# Designing a minibinder against a RuvB domain protein

The target is a bacterial Holliday junction DNA helicase RuvB C-terminal domain-containing protein: NNEELALILQKAALKLNKNCEEKAALEIAKRSRSTPRIALRLLKRVRDFADVNDEENISLVRAYEALNSLGVNERGFDSMDLRYLELLTSAKGKAMGLASIAAALSEDENTVEDVIEPYLLANGYIERTAKGRIAS

The starting binder has 70 residues: DRRRFKRIAIRYLIQGVREALESDDVDEALDALFDLFFILFDDDDDDFFDDDDEVDQLFDKVYELWKSKQ

Modelled complex:
Amino acid sequence: NNEELALILQKAALKLNKNCEEKAALEIAKRSRSTPRIALRLLKRVRDFADVNDEENISLVRAYEALNSLGVNERGFDSMDLRYLELLTSAKGKAMGLASIAAALSEDENTVEDVIEPYLLANGYIERTAKGRIAS
Amino acid sequence: DRRRFKRIAIRYLIQGVREALESDDVDEALDALFDLFFILFDDDDDDFFDDDDEVDQLFDKVYELWKSKQ
């Protein structure tokens, strides 16, 4: 299953001289549809992307960015999703309110709530709580 | 020559995975398997990707061994 494959990916990342965060490994596994050959290929490509940015860790944000970049030729991808996730990741588990997020992104609250957030919610990258939005 | 050396390395790594499986050494089997997959993916100039069923079967065997020890 994806959880077992993610554990294998974390072990494999060490061979590539990277520390792959648990959530990042799980995302790679999900994108590979539990196919180990595909997962290892994607991991190596994500490692290449991390190397271009001089990073030793593969974070969820970086993995998401790398995987979407690899898929750009099939469909367009909006960098606003990455900026959104980076805001919540830097909050380190503290909730951020919709107004604060919208201001940080220089977007209308309606755009954030109705256009950007649905994809992130559906895929489990964020949660809406009584105190605001948090990274999952 | 480069393709010949890569082919020799792949054969050697395949044998290494088999030997680790025979000795039930899951850590060694995983290590050799990762080296095998990463050498298979390492060459931008070759288009020999992903058509060796033996490599996929070796992964399945190592994966089963790893699961049995969890």

The site is mostly helical. The target's Ile8, Ala12, Leu16, Pro36 and Leu40 offer nonpolar surface, accompanied by basic Lys11, Lys15, Arg37, Arg41 and Lys44 and acidic Glu4. The binder faces it with helices 2 and 3.

All structures and binding outcomes here are predictions from modeling, not measurements. Each candidate edits the binder and is compared with the current lead, initially the starting design.

## D35A and D56L

The binder's Asp35 (helix 2) and Asp56 (helix 3) form salt bridges with target Lys15 and Arg37, respectively. With D35A and D56L, the binder is predicted to bind far worse, and both edits are dropped.

No reliable bound structure emerges. Losing charge pairs on a basic surface is a plausible cause, though neither edit is isolated.

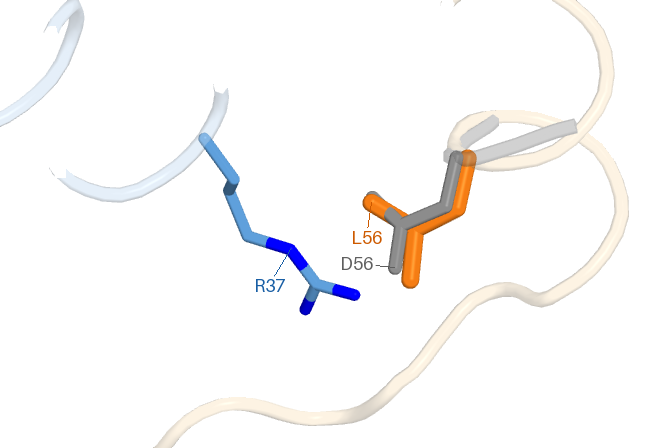
D56L near target Arg37, laid onto the earlier pose, with the old side chain gray, the new one orange and target residues blue. Here and below, any dashes link polar atoms that lie close in one sampled model; only those that persist from model to model count as bonds in the text.

## F34D

Phe34, in the binder's helix 2, rests against target Ile8, Lys11, Ala12, Lys15 and Leu40. The predicted verdict on F34D is a large loss, so Phe34 stays.

The model cannot place this candidate confidently. Despite the nearby lysines, aspartate probably fails because it replaces a broad hydrophobic ring with a charge that is costly to bury.

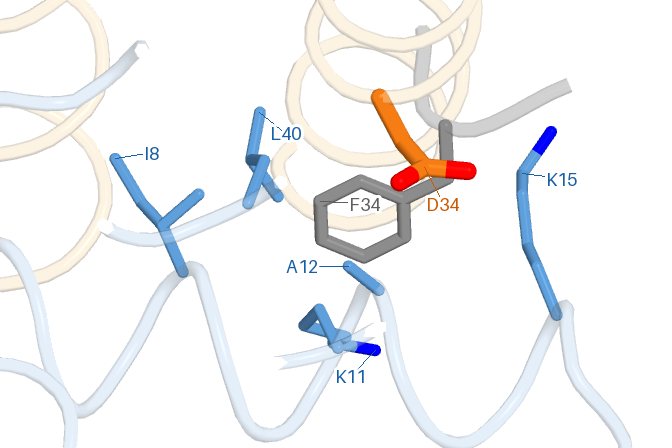
F34D with target Ile8, Lys11, Ala12, Lys15 and Leu40.

## L30F and F37Y

In helix 2, the binder's Leu30 only grazes target Lys11, while its Phe37 packs against target Arg37 and Leu40. The L30F and F37Y candidate is a better predicted binder and becomes the current lead.

Phe30 reaches target Ile8, and Tyr37 keeps the old ring's partners. The binder's Phe59 also gains contact with Ile8, and its Tyr63 with Glu4. Fuller coverage of Ile8 may explain the gain, but the edits share the credit.

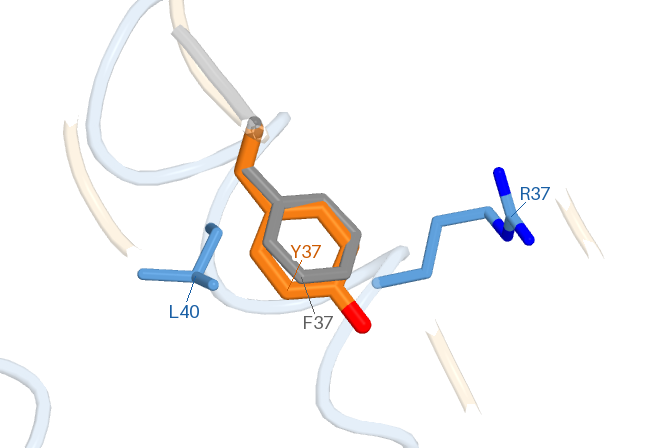
F37Y with target Arg37 and Leu40.

## D52L

The binder's Asp52, in helix 3, meets target Arg37 through packing, a salt bridge and a backbone hydrogen bond. D52L likely favors complex formation, and it is carried forward.

Leu52 keeps only the packing, while binder Asp44 gains a salt bridge with target Arg41. Arginine has a hydrocarbon stem, and covering it with leucine may be worth more than another charge pair where Asp56 already supplies one.

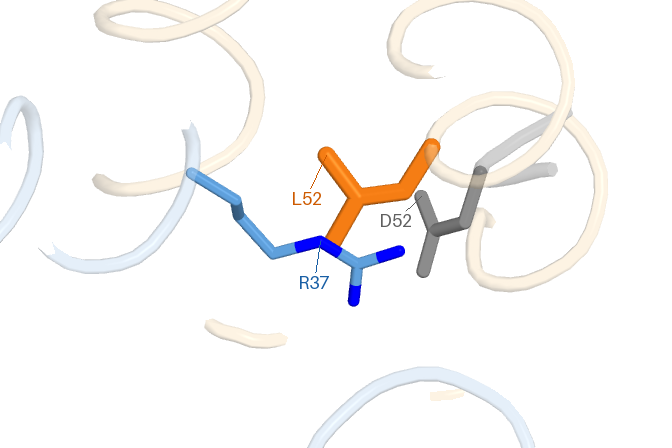
D52L beside target Arg37, with the old binder laid onto the new pose.

## D31G and F34L

In helix 2, binder Asp31 packs and pairs its charge with target Lys15, and Phe34 spans the patch from Ile8 to Leu40. Under D31G and F34L, predicted binding suffers greatly, and the current lead stands.

Gly31 scarcely reaches Lys15, and Leu34 loses Ile8 and Lys11. Binder Trp66 also leaves Ile8, and Phe41 leaves target Lys44. Leucine may be too small here, and glycine tends to destabilize helices; either could contribute.

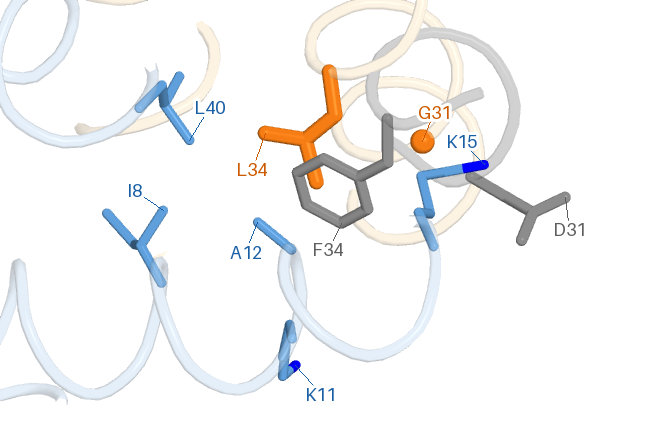
F34L and D31G with target Ile8, Lys11, Ala12, Lys15 and Leu40.

## D44N

Asp44, in a binder loop, forms a salt bridge with target Arg41. As for D44N, the binder is expected to bind about as well as before, and the edit is not kept.

Asn44 has no lasting target contact, and binder Phe41 loses Lys44. The loop's salt bridge seems to add little, perhaps because water competes for both charges.

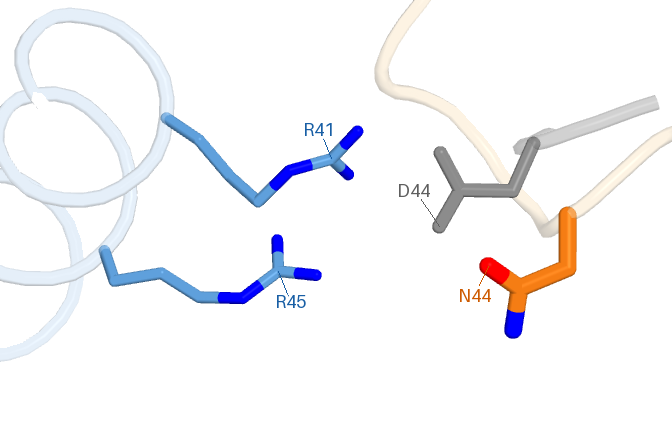
D44N with target Arg41 and Arg45.

## F41W

The binder's Phe41, in helix 2, lies against target Arg37, Leu40, Arg41 and Lys44. F41W registers as a predicted loss and is set aside.

Trp41 keeps both arginines and hydrogen bonds to the Arg37 backbone, but gives up Leu40 and Lys44. The larger ring apparently sits differently, and its hydrogen bond does not repay the lost packing.

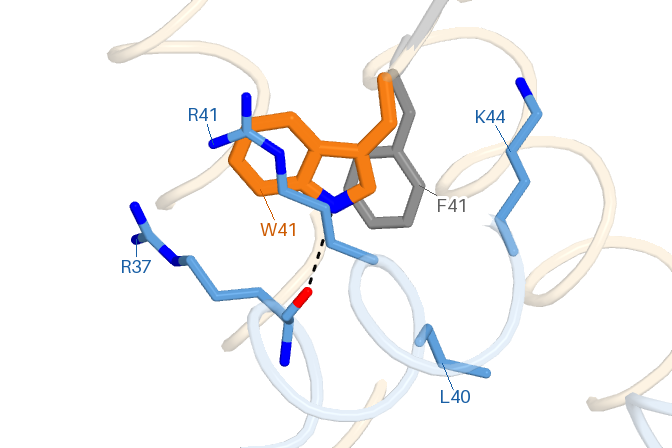
F41W with target Arg37, Leu40, Arg41 and Lys44.

## D31S and F49E

Binder Asp31 pairs with target Lys15, whereas Phe49, in helix 3, has no consistent target partner. With D31S and F49E, the candidate is modeled as a better binder and becomes the current lead.

Ser31 hydrogen bonds to Lys15, Glu49 forms a salt bridge with target Arg37, and binder Phe38 gains packing on Lys15. Trading an idle ring for a complementary charge plausibly helps, although serine's share is unknown.

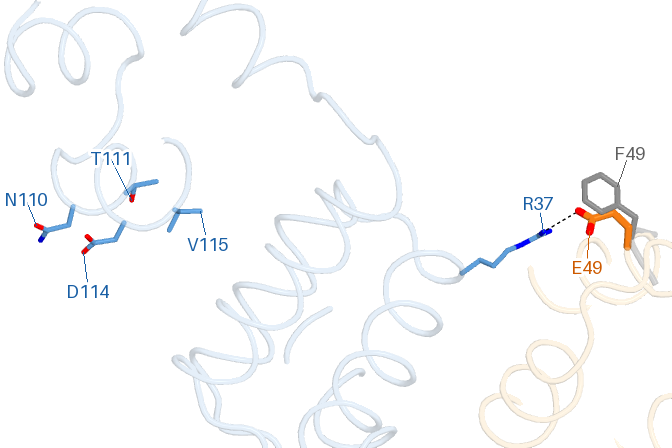
F49E with target Arg37, Asn110, Thr111, Asp114 and Val115.

## F38Y and F41W

The binder's Phe38, in helix 2, contacts target Lys15, Leu16, Leu40 and Lys44, with a backbone hydrogen bond to the last. Binder Phe41 covers Arg37, Leu40, Arg41 and Lys44. Together, F38Y and F41W likely disfavor complex formation strongly, and neither is kept.

Tyr38 retains only Lys44 packing, and Trp41 only the arginines. Binder Asp42 loses its Lys44 salt bridge, and Tyr63 its hydrogen bond to the target's Asn1 backbone. The drop exceeds that of F41W alone on an earlier lead, suggesting that a hydroxyl fits poorly near the leucines.

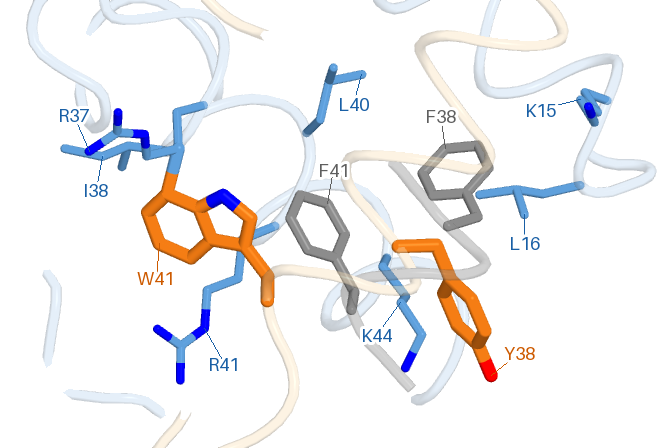
F38Y and F41W with target Lys15, Leu16, Arg37, Ile38, Leu40, Arg41 and Lys44.

## F38L and F59E

Binder Phe38 covers the patch around target Leu16, while Phe59, in helix 3, covers target Ile8 and Pro36. With F38L and F59E, computed binding falls sharply, so both phenylalanines remain.

No dependable pose is found. Shrinking one ring and putting a charge against nonpolar surface could each be harmful.

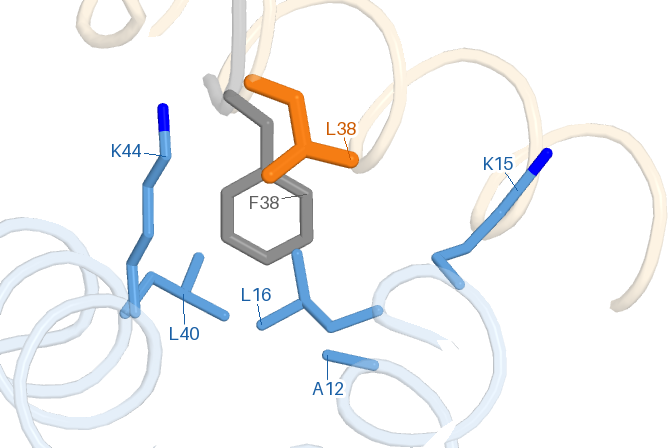
F38L laid onto the earlier pose, with target Ala12, Lys15, Leu16, Leu40 and Lys44.

## F30S and F41Y

Binder Phe30 touches target Ile8, and Phe41 sits among Arg37, Leu40, Arg41 and Lys44. After F30S and F41Y, the binder ends up binding far worse in the model, and the edits are discarded.

Ser30 trades Ile8 for a hydrogen bond to target Lys11, which also pairs with binder Asp27. Tyr41, like tryptophan, bonds to the Arg37 backbone but loses Leu40 and Lys44. Binder Trp66 leaves Ile8, and Phe38 and Tyr63 lose hydrogen bonds. The new polar contacts seem poor compensation for nonpolar packing.

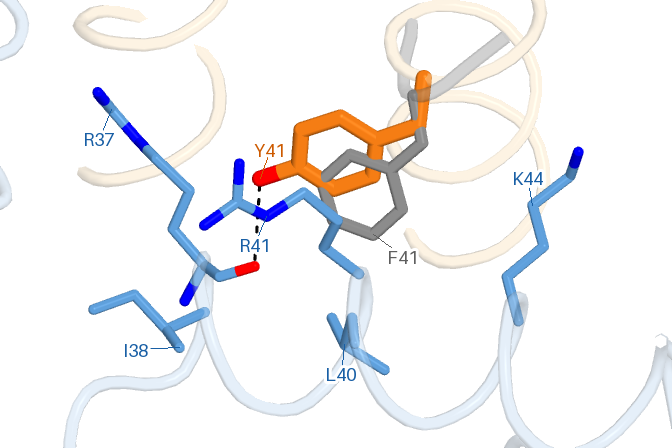
F41Y with target Arg37, Ile38, Leu40, Arg41 and Lys44, the old binder laid onto the new pose.

## F30W and L52D

The binder's Phe30 and Leu52 rest on target Ile8 and Arg37, respectively. The predicted verdict on F30W with L52D is a loss, leaving the current lead in place.

Trp30 touches Ile8 and Lys11, and Asp52 regains its Arg37 salt bridge, while binder Asp53 loses its own. Other contacts shift both ways. Crowded acids may compete for the arginine, consistent with the earlier D52L gain, but tryptophan's effect cannot be separated.

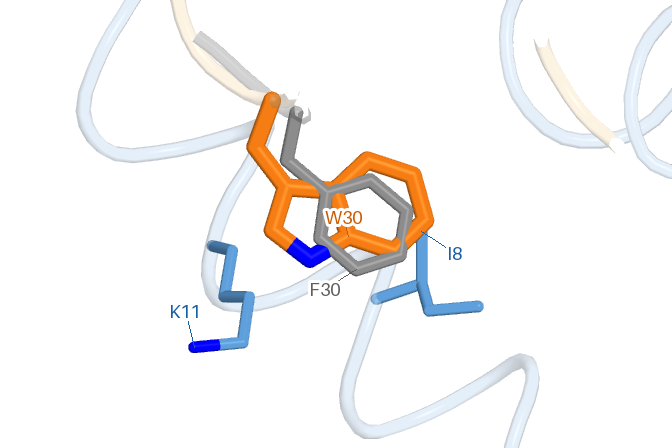
F30W with target Ile8 and Lys11.

## D35E and L52Q

Binder Asp35 pairs with target Lys15, and Leu52 packs against target Arg37. The D35E and L52Q candidate is predicted to be a far worse binder and goes no further.

Glu35 hardly meets Lys15, and Gln52 makes no stable contact. The binder's Tyr37 and Phe41 lose Arg37, and Phe41 also loses Leu40, despite new salt bridges elsewhere. Preserving charge or approximate size apparently does not preserve the fit, though either edit could be responsible.

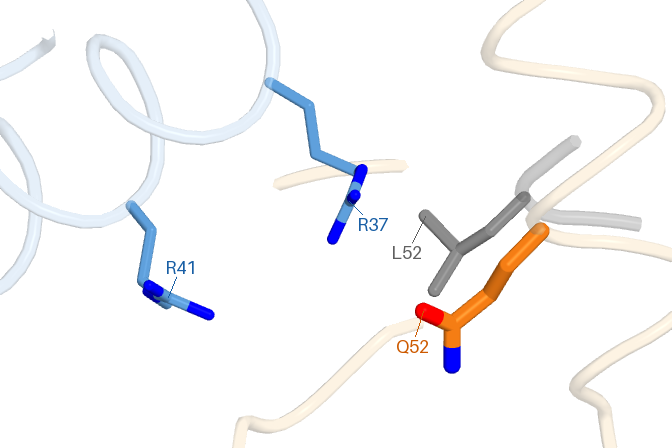
L52Q with target Arg37 and Arg41.

## K67R

Lys67, in the binder's helix 3, lies against target Glu4. K67R likely leaves complex formation about unchanged, so lysine stays.

Arg67 keeps the contact and adds a salt bridge with Glu4. Near the helix end, this pair may be too exposed to contribute much.

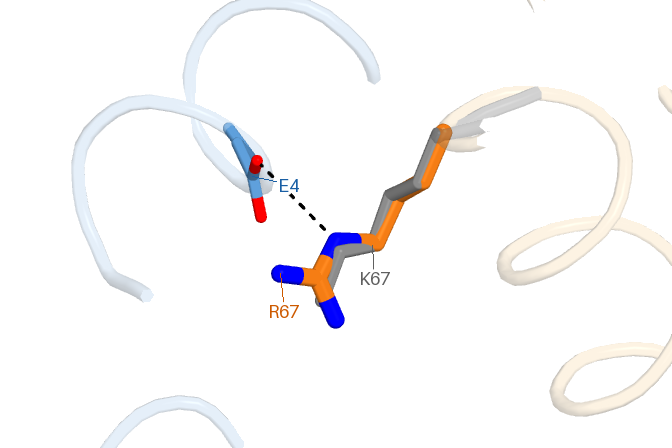
K67R with target Glu4.

## D53A

The binder's Asp53, in helix 3, forms a salt bridge with target Arg37. With D53A, predicted binding is essentially unaffected, and the edit is not adopted.

Ala53 only brushes Arg37. The binder's Glu49 and Asp56 probably supply enough negative charge without it.

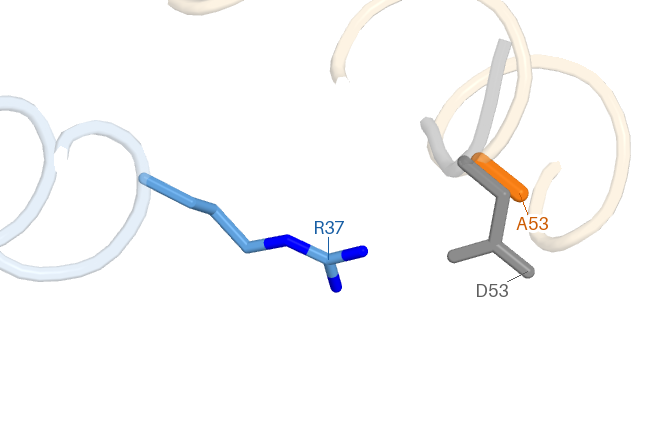
D53A with target Arg37.

## F38Y and F59V

Binder Phe38 contacts target Lys15, Leu16, Leu40 and Lys44, and Phe59 contacts Ile8 and Pro36. With F38Y and F59V, the binder is expected to bind far worse, and both edits are rejected.

The model finds no convincing placement. Tyrosine may again fit poorly, and valine offers less surface and suits helices less well, but their effects are confounded.

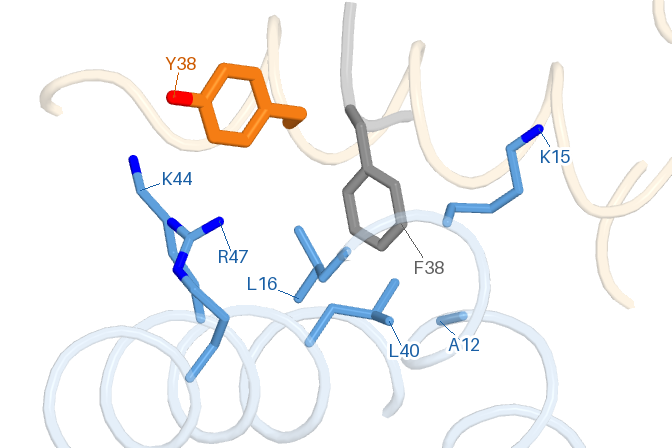
F38Y with target Ala12, Lys15, Leu16, Leu40, Lys44 and Arg47.

## The best design and what the target wants

The best design carries L30F, D31S, F37Y, F49E and D52L. It has a confidently modeled interface and is predicted to bind far better than the start.

Its sequence is: DRRRFKRIAIRYLIQGVREALESDDVDEAFSALFDLYFILFDDDDDDFEDDLDEVDQLFDKVYELWKSKQ

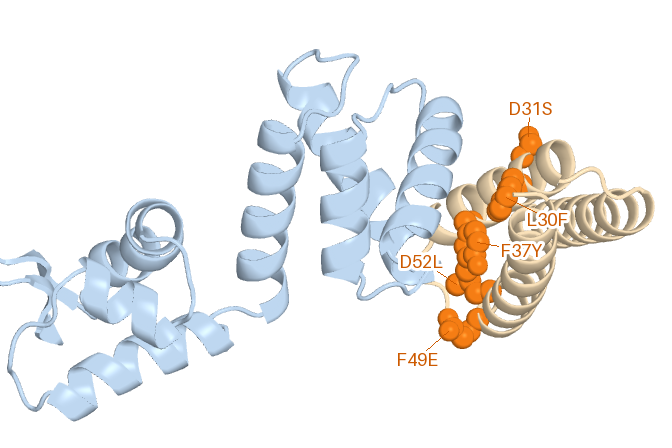
The final complex, with the target pale blue, the binder pale orange and side chains that differ from the start as orange spheres.

The predictions favor an aromatic binder face over the target's Ile8, Ala12, Leu16 and Leu40. Phenylalanine is preferred at binder positions 34 and 41, where single edits show its value, and probably at 30, 38 and 59, which change only in pairs. Tyr37, Tyr63 and Trp66 complete this face.

Around target Arg37, the predictions favor nonpolar leucine at binder position 52, with acids nearby at 49 and 56. Target Lys15 is met by binder Ser31 and Asp35, and Lys44 by Asp42. Salt bridges from binder positions 44, 53 and 67 appear optional.

The models argue against putting charge into the hydrophobic patch, shrinking its rings, enlarging Phe41, or giving up close packing to gain a hydrogen bond.